# Varying a nanobody against ribosome-binding factor A

The target was ribosome-binding factor A from Clostridia, a protein that helps the small ribosomal subunit mature. The site combined helices, a strand and neighbouring loops.

Target sequence: MKEKREKRLEKEFRKNIYELLTSKIKNPYITEMFAITAVTVTSDLETADVYVSVFSGSEEAKQRTFEAIASSAGEVRTLLSREMRIRTVPKLNFKKDESFAYGAKIDKIIDGFTYGEHNDDN

Starting nanobody (VHH, 123 residues): EVQVVESGGGLVQPGGSLRLSCAASGFTFNTVILAMAWYRQAPGNQHERVAIIYLDGRTNYPDSVKGRFTISRDNAKNTGYLQMNSLKSEDTAVYYCARLTLNLRLPPRGIYWGQGTQVTVSS

Modelled complex:
């Protein structure tokens, strides 16, 4: 079970990685809208899985954007160290989060909310 | 702030038609609408989803309304619609629109519901 510190760190990585990819990374192949949907850090803090959803009507543009994001891992890691003022940032492994592409998955998510509920993971 | 408002309900005879509207406002550029759905609830019943339209435009319906109900949207107006044809007394319910969202900057999924609109099918 992850400690409270690790969960807080994962949330900060998620937010900072998104901000860096949108404001600091200069890669012209990041063309489509995307979200960092989750970050999972190993208990030894050596690696982090960074889940990315890309939103586009073009499968080619989705793939191109994902590959560009993934190829930026080293630069993001360096910038993340500076932004968060930590000496060692986990190695970043970008992974696709395709859950929003599956209708059955969307059905489960939307049906799981109670009427009147607003759920915001801030 | 985000608001969702349903309209178009009313009293109609069996076999009749109604078109419901779902107007939304207040979404920011950081918000993706993953899906929009229509639900209904009659007294004593659980909420039932009667239509859904996904981000890519695909739609799905339960057998109870398939062929009679059609969901659509106008993204430019931030408005969704439910066309209900061949209405039956069993379709009497409060209908409400739900929008499943994702904030690009923060990963939480969110849901926004309107207040509902009453549909009554009675002779």
């Amino acid at each position: 079970m992850k400690e409270k510190r690790e969960k807080r760190l994962e949330k900060e990585f998620r937010k900072n990685i998104y901000e860096l990819l949108t404001s600091k990374i200069k890669n012209p192949y990041i063309t489509e809208m995307f979200a960092i949907t989750a970050v999972t850090v190993t208990s030894d803090l050596e690696t982090a899985d960074v889940y990315v959803s890309v939103f586009s009507g073009s499968e080619e543009a989705k793939q191109r954007t994902f590959e560009a994001i993934a190829s930026s891992a080293g630069e993001v890691r360096t910038l993340l160290s500076r932004e968060m003022r930590i000496r060692t940032v986990p190695k970043l492994n970008f992974k696709k989060d395709e859950s929003f592409a599956y209708g059955a998955k969307i059905d489960k998510i939307i049906d799981g909310f109670t009427y009147g509920e607003h759920n915001d993971d801030n | 702030e985000v608001q969702v408002v349903e309209s178009g309900g009313g009293l109609v005879q069996p076999g009749g038609s109604l078109r419901l509207s779902c107007a939304a406002s207040g979404f920011t550029f950081n918000t993706v609408i993953l899906a929009m759905a229509w639900y209904r609830q009659a007294p004593g019943n659980q909420h039932e989803r009667v239509a859904i339209i996904y981000l890519d435009g695909r739609t799905n319906y339960p057998d109870s309304v398939k062929g009679r109900f059609t969901i659509s949207r106008d993204n430019a107006k931030n408005t969704g619609y439910l066309q209900m044809n061949s209405l039956k007394s069993e379709d009497t319910a409060v209908y409400y629109c739900a929008r499943l969202t994702l904030n690009l900057r923060l990963p939480p999924r969110g849901i926004y519901w309107g207040q509902g609109t009453q549909v009554t099918v009675s002779s």

Numbering is sequential along each chain and follows no antibody scheme. Initially, the binder's CDR1 and CDR3 met a patch around target Y18, M33, A35 and F55. CDR2, CDR3 and the framework lay against the target's helical stretch from F100 to D111 and the loop carrying F113 and Y115.

All structures and binding outcomes here are predictions, with no experimental measurements behind them. Each round mutated the best design so far, called the template, and was compared with it.

## Round 1: I111Q

Binder I111, in CDR3, rested against target I110 and F113. With glutamine there, the modelled interface deteriorated sharply. No reliable pose emerged, but a polar amide is probably a poor partner for those hydrophobic side chains.

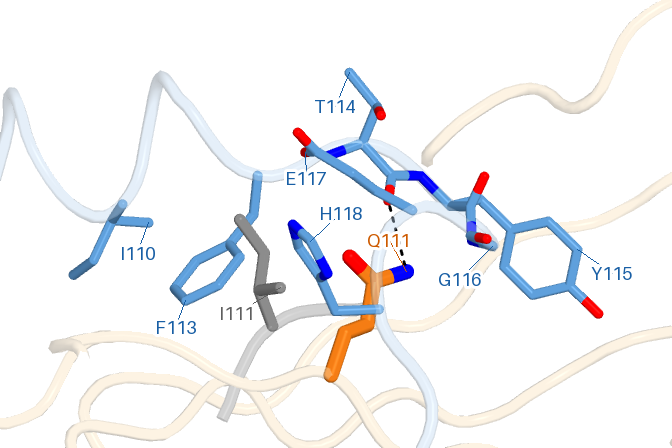
I111Q, with the old side chain gray, the new one orange and target residues, including I110 and F113, blue. Each close-up shows one of several predicted models, with close polar atoms joined by dashes; some don't hold up in repeat predictions, and the text doesn't count them.

## Round 2: Y54E + P107W

In CDR2, Y54 touched target G103 and I106 and hydrogen-bonded to D107, while CDR3's P107 met target R14 and T37. The variant was a poorer predicted binder and could not be placed with confidence. Glutamate might repel target D107, or tryptophan might be too bulky, but the effects were not separated.

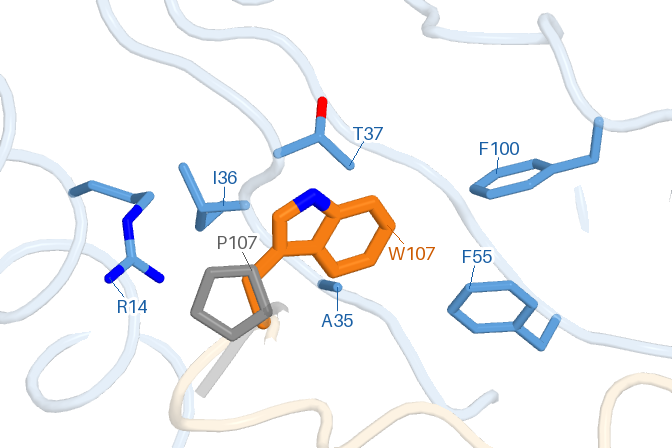
P107W beside target R14, A35 and T37.

## Round 3: N103D + L106E

Neither CDR3 residue had a persistent target contact. Together, the mutations were predicted to boost binding, and the variant became the template.

E106 formed salt bridges with target R14 and K15, D103 remained unengaged, and binder P107 lost its contact with R14. Pairing an acid with that basic patch is the plausible explanation, although D103 may have contributed.

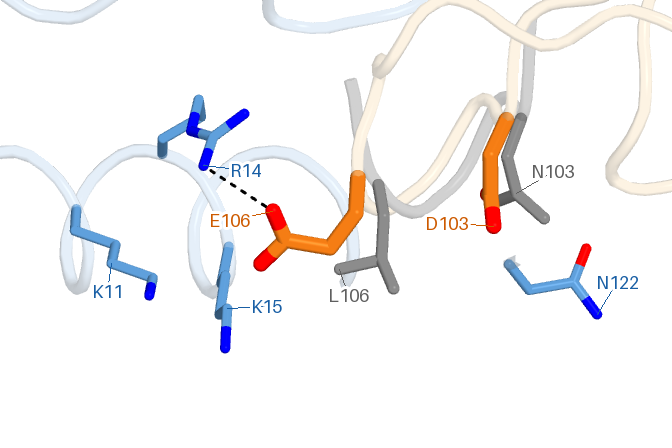
N103D + L106E with target K11, R14 and K15.

## Round 4: L100I + L104I

In CDR3, L100 lay against target I106, I109, I110 and F113, and L104 nestled among target Y18, M33, F34, A35 and F55. The predicted effect was strongly negative, with no dependable pose. Isoleucine is similarly hydrophobic but branches nearer the backbone, so shape probably mattered at one or both positions.

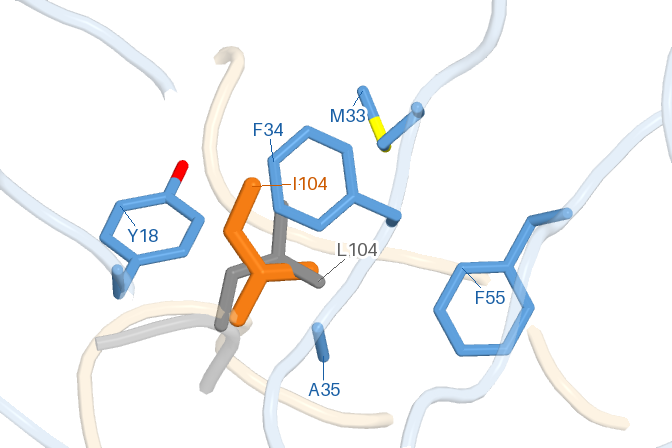
L104I among target Y18, M33, F34, A35 and F55.

## Round 5: T31L + P108D

T31 in CDR1 only grazed target M33, and P108 in CDR3 had no lasting contact. The modelled interface improved, and both mutations were carried forward.

Neither new residue engaged the target more closely. Elsewhere, binder N30 gained a hydrogen bond to target Y18, binder L55 reached target S56 and Y102, and binder L34 left target F100. An indirect adjustment of the loops is possible.

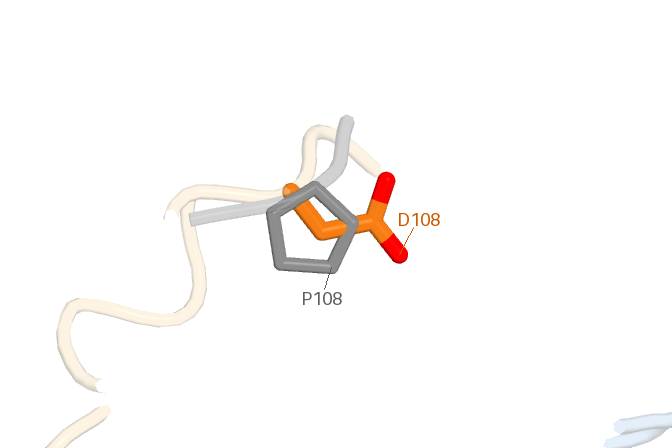
P108D, with no target residue close enough to be drawn.

## Round 6: L104D

Binder L104 occupied the patch formed by target Y18, M33, F34, A35 and F55. Aspartate made a far poorer predicted binder, with no trustworthy pose. Burying a charge there would probably cost its hydration while giving up leucine's packing.

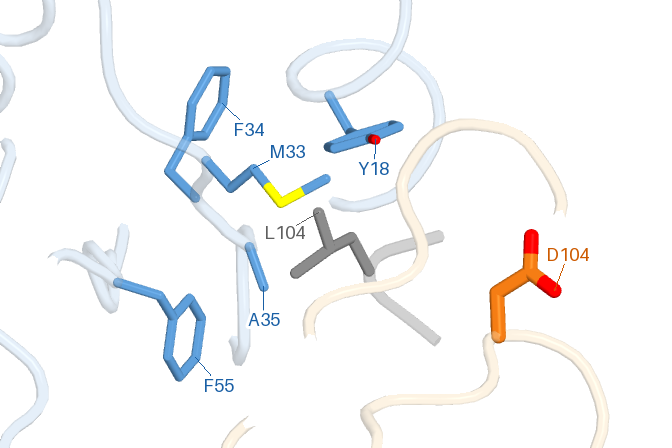
L104D laid onto the earlier design's pose, with target Y18, M33, F34, A35 and F55.

## Round 7: V32L + P107L

V32 in CDR1 contacted target M33 and F55, and binder P107 contacted target T37. Predicted binding was essentially unchanged, so the template stayed.

L32 kept the same partners and L107 added target R14. However, binder E106 lost its salt bridge to R14 and binder L34 lost target F55, so gains and losses may have cancelled.

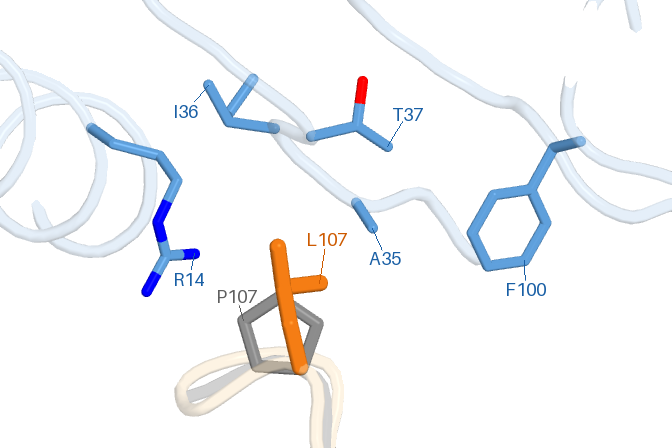
P107L near target R14, A35 and T37.

## Round 8: D56S + G110Y

D56 in CDR2 brushed target G57 and Y102, while G110 in CDR3 lightly touched target F113 and N119. This pair scored below the template.

S56 retained only faint contact with target G57, and Y110 found no stable partner. Such small contact changes explain little, though the loop may have needed glycine's backbone freedom.

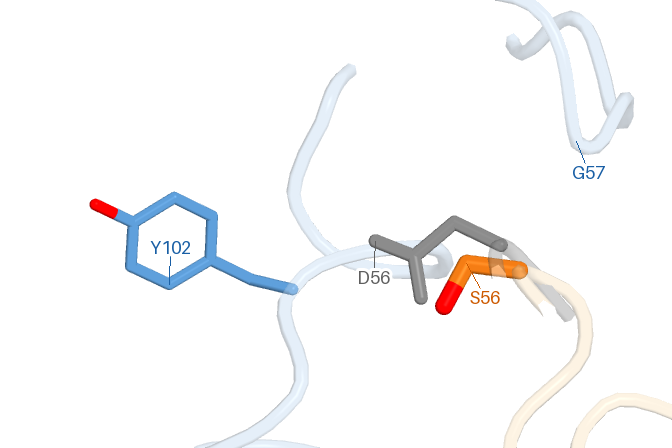
D56S with target G57 and Y102.

## Round 9: I111Y

In this template, binder I111 leaned on target F113. Tyrosine was predicted to diminish binding.

Y111 touched both target I110 and F113, but target D111 lost its hydrogen bond with binder Y39 and its salt bridge with binder R49. The larger ring may have nudged the helix away from these framework residues.

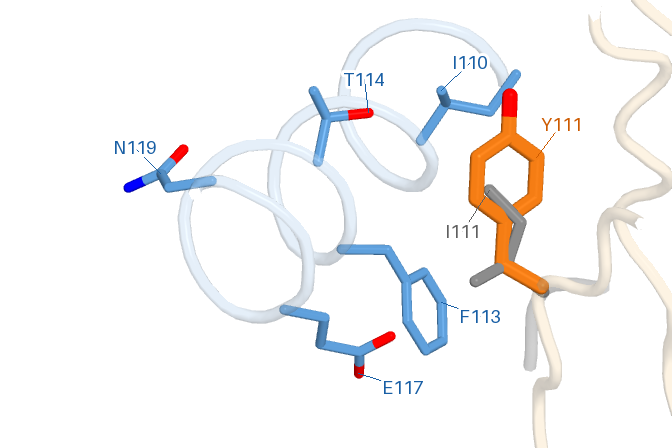
I111Y beside target I110, F113 and T114.

## Round 10: N30M + I111L

N30 in CDR1 hydrogen-bonded to target Y18, and binder I111 contacted target F113. The modelled interface deteriorated.

M30 gave up the hydrogen bond and merely skimmed target M33. L111 reached target I110 and F113, while binder R49 and Y54 lost some packing against the helix. Either mutation could have been responsible.

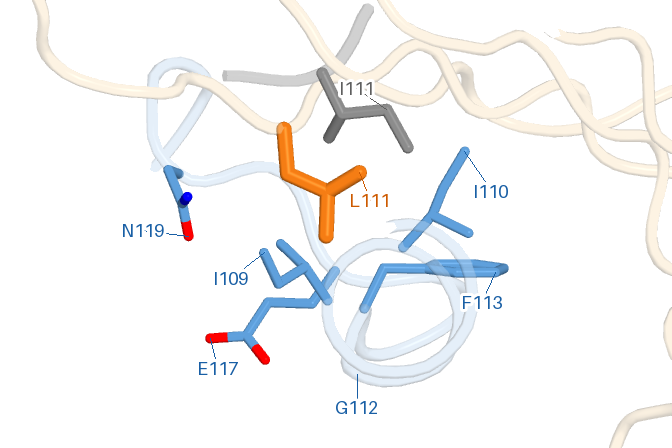
I111L with target I109, I110 and F113.

## Round 11: R105L + Y112K

In CDR3, R105 lay against target Y18 and made a backbone hydrogen bond to R14, while Y112 touched target N119. The result was a poorer predicted binder.

L105 preserved arginine's contacts, but K112 had no consistent partner, and binder L100 lost target F113. Removing the tyrosine may have loosened this end of CDR3, although R105L cannot be excluded.

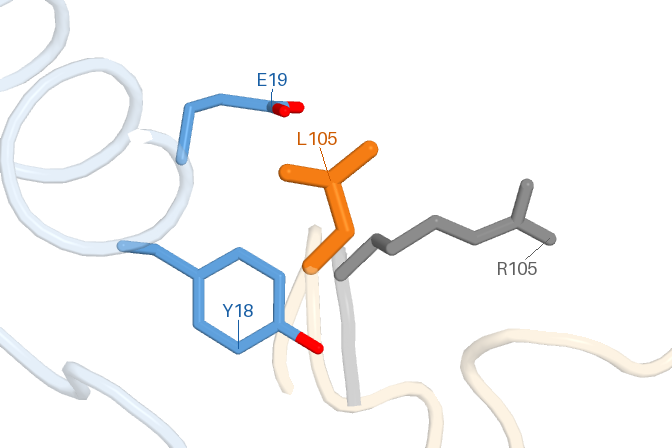
R105L next to target Y18 and E19.

## Round 12: G110Y + I111L

Binder G110 made glancing contact with target F113 and N119, and binder I111 sat against F113. The predicted effect was negative.

Y110 now packed against target F100 and I109, and L111 against I110 and F113. Meanwhile, binder N30 lost its hydrogen bond to target Y18, and binder Y54 left target G103. Accommodating the added bulk may have cost more than the new packing returned.

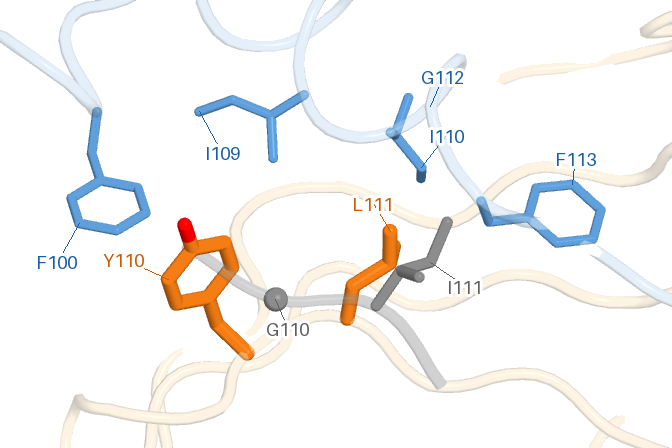
G110Y + I111L, with the old binder laid onto the new pose, near target F100, I109, I110 and F113.

## Round 13: L104Y + G110A

Binder L104 filled the patch around target Y18, M33 and F55, whereas binder G110 scarcely reached target F113 and N119. The variant scored far below the template, and its pose was uncertain. Tyrosine may have been too large for the patch, though losing the glycine could also have hurt.

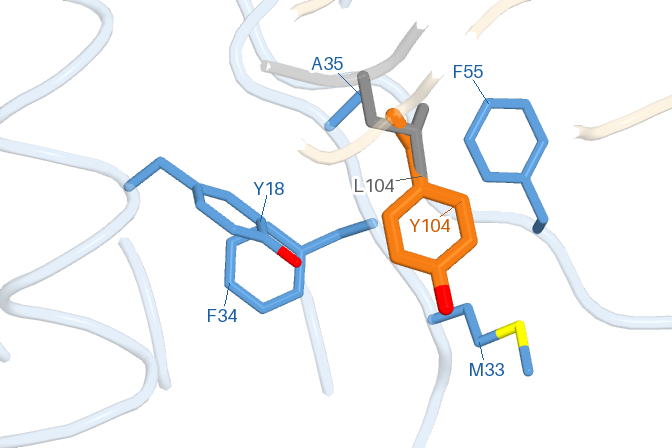
L104Y amid target Y18, M33, F34, A35 and F55.

## Round 14: E106D + I111L

Binder E106 formed salt bridges with target R14 and K15, and binder I111 touched target F113. These mutations were predicted to diminish binding.

D106 kept only the bridge to R14, perhaps because aspartate is shorter, and binder R105 lost its backbone hydrogen bond. L111 again met target I110 and F113. Every variant containing I111L fell behind, but it was never tested alone.

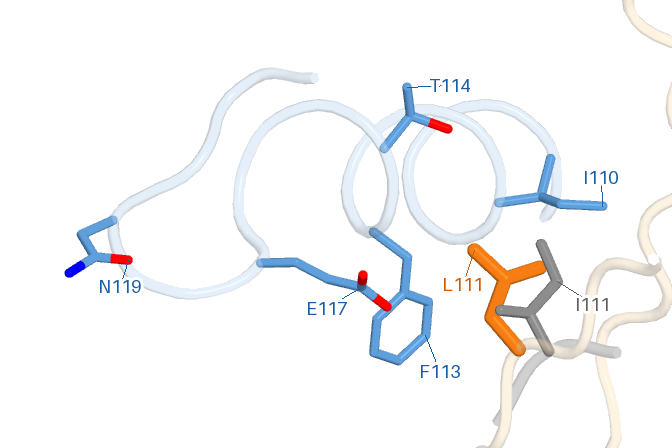
I111L near target I110, F113 and T114.

## Round 15: R109E

R109 in CDR3 lay across target F100 and I109. The predicted effect of reversing its charge was positive, and this became the template.

E109 retained only target I109. Elsewhere, binder L34 regained target F100, binder I52 reached target I110, and binder R58 hydrogen-bonded to the backbone of target A101, while binder L55 and L100 shed some packing. E109 made no salt bridge, so the benefit may have come from resettling against the helix or longer-range electrostatics.

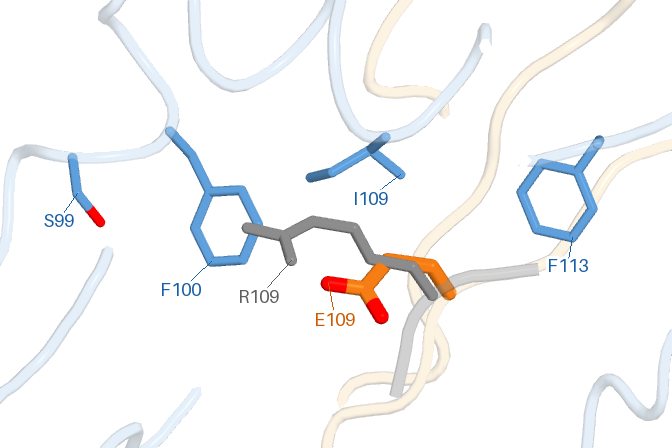
R109E with target S99, F100, I109 and F113.

## Round 16: Y54S

Binder Y54 covered target G103, I106 and D107 and hydrogen-bonded to D107. With serine, the modelled interface deteriorated severely.

S54 made no sustained contact, and binder L100 lost target F113. Target G103 has no side chain, probably leaving room for a ring to lie against the helix, a space serine cannot fill.

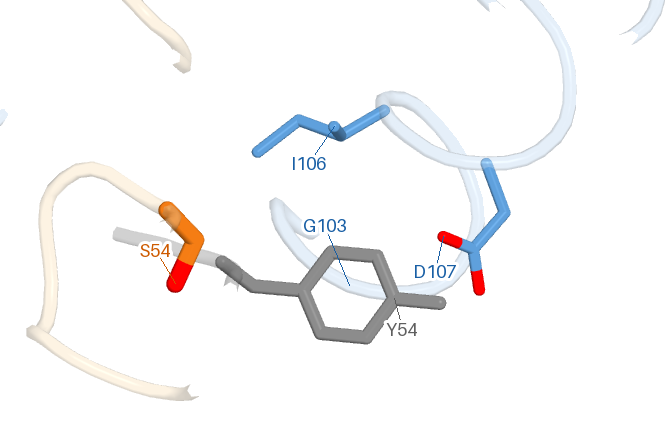
Y54S beside target G103, I106 and D107.

## Round 17: L31F + L100P

Binder L31 hardly touched target M33, while binder L100 pressed against target I109, I110 and F113. The combination was a much poorer predicted binder.

F31 stayed peripheral, P100 kept only target I110, and binder R49 lost its salt bridge to target D111. Proline is the likelier cause, since it reaches less far and constrains the backbone, but it was not isolated.

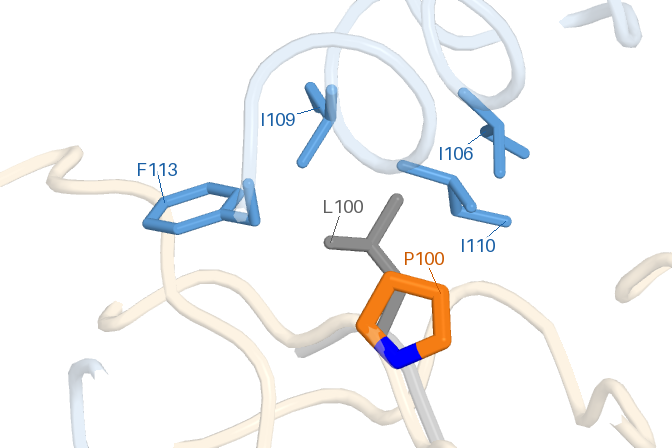
L100P with target I106, I109, I110 and F113.

## Round 18: L104P + R105E

Binder L104 contacted target Y18, M33, F34, A35 and F55. Its neighbour R105 touched target Y18 and made a backbone hydrogen bond to R14. The pair was predicted to diminish binding greatly, and no convincing pose resulted. Proline may have distorted the loop, while glutamate may have been repelled by nearby target E19.

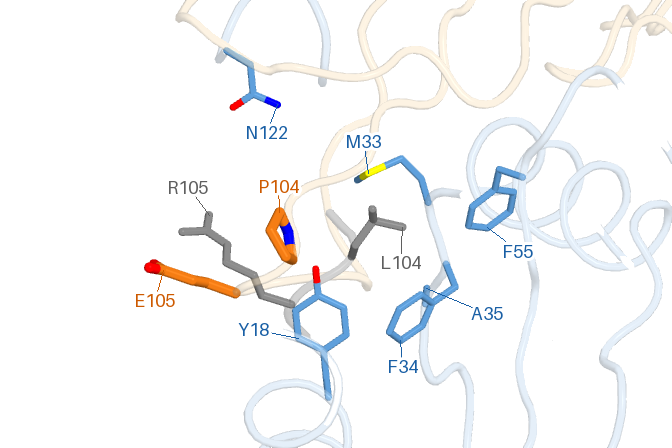
L104P + R105E with target Y18, M33, F34, A35 and F55.

## The best design and what the target wants

The best design came from round 15 and carried T31L + N103D + L106E + P108D + R109E. It was a far better predicted binder than the start, with a confidently modelled interface.

Final sequence: EVQVVESGGGLVQPGGSLRLSCAASGFTFNLVILAMAWYRQAPGNQHERVAIIYLDGRTNYPDSVKGRFTISRDNAKNTGYLQMNSLKSEDTAVYYCARLTLDLREPDEGIYWGQGTQVTVSS

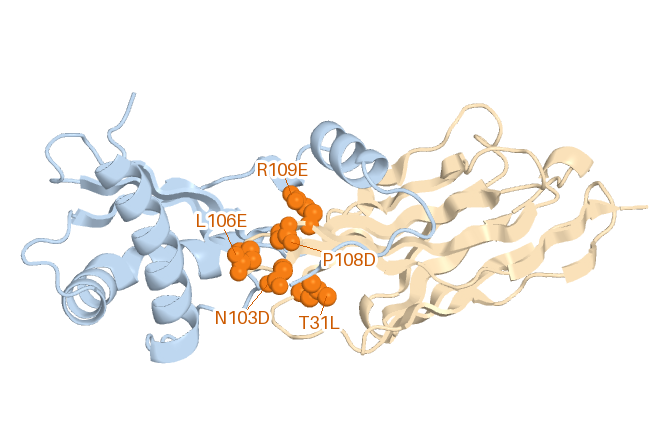
The whole final complex, with the target pale blue, the binder pale orange and side chains that differ from the start as orange spheres.

The predictions favored closely fitted hydrophobic side chains in the binder: L104 on the patch around target Y18, M33 and F55, and L100 and I111 against target I110 and F113. They also favored tyrosine at binder position 54, covering the helix and hydrogen-bonding to target D107. Single mutations supported Y54, L104 and I111, whereas the case for L100 rested on paired changes. Binder V32, L34 and L102 added packing around target F55, and the framework supplied R49's salt bridges to target D107 and D111, plus packing around target Y115.

Around that core, the predictions favored a more acidic CDR3, though only E109 was shown to help alone. Glutamate at binder position 106 appeared to suit target R14 and K15, but the final model retained only its backbone hydrogen bond to R14.

The predictions argued against aspartate at binder position 104, serine at 54, and glutamine or tyrosine at 111. Combinations that replaced binder L100, L104 or G110 also fared poorly, and extra packing did not pay when established polar contacts were lost.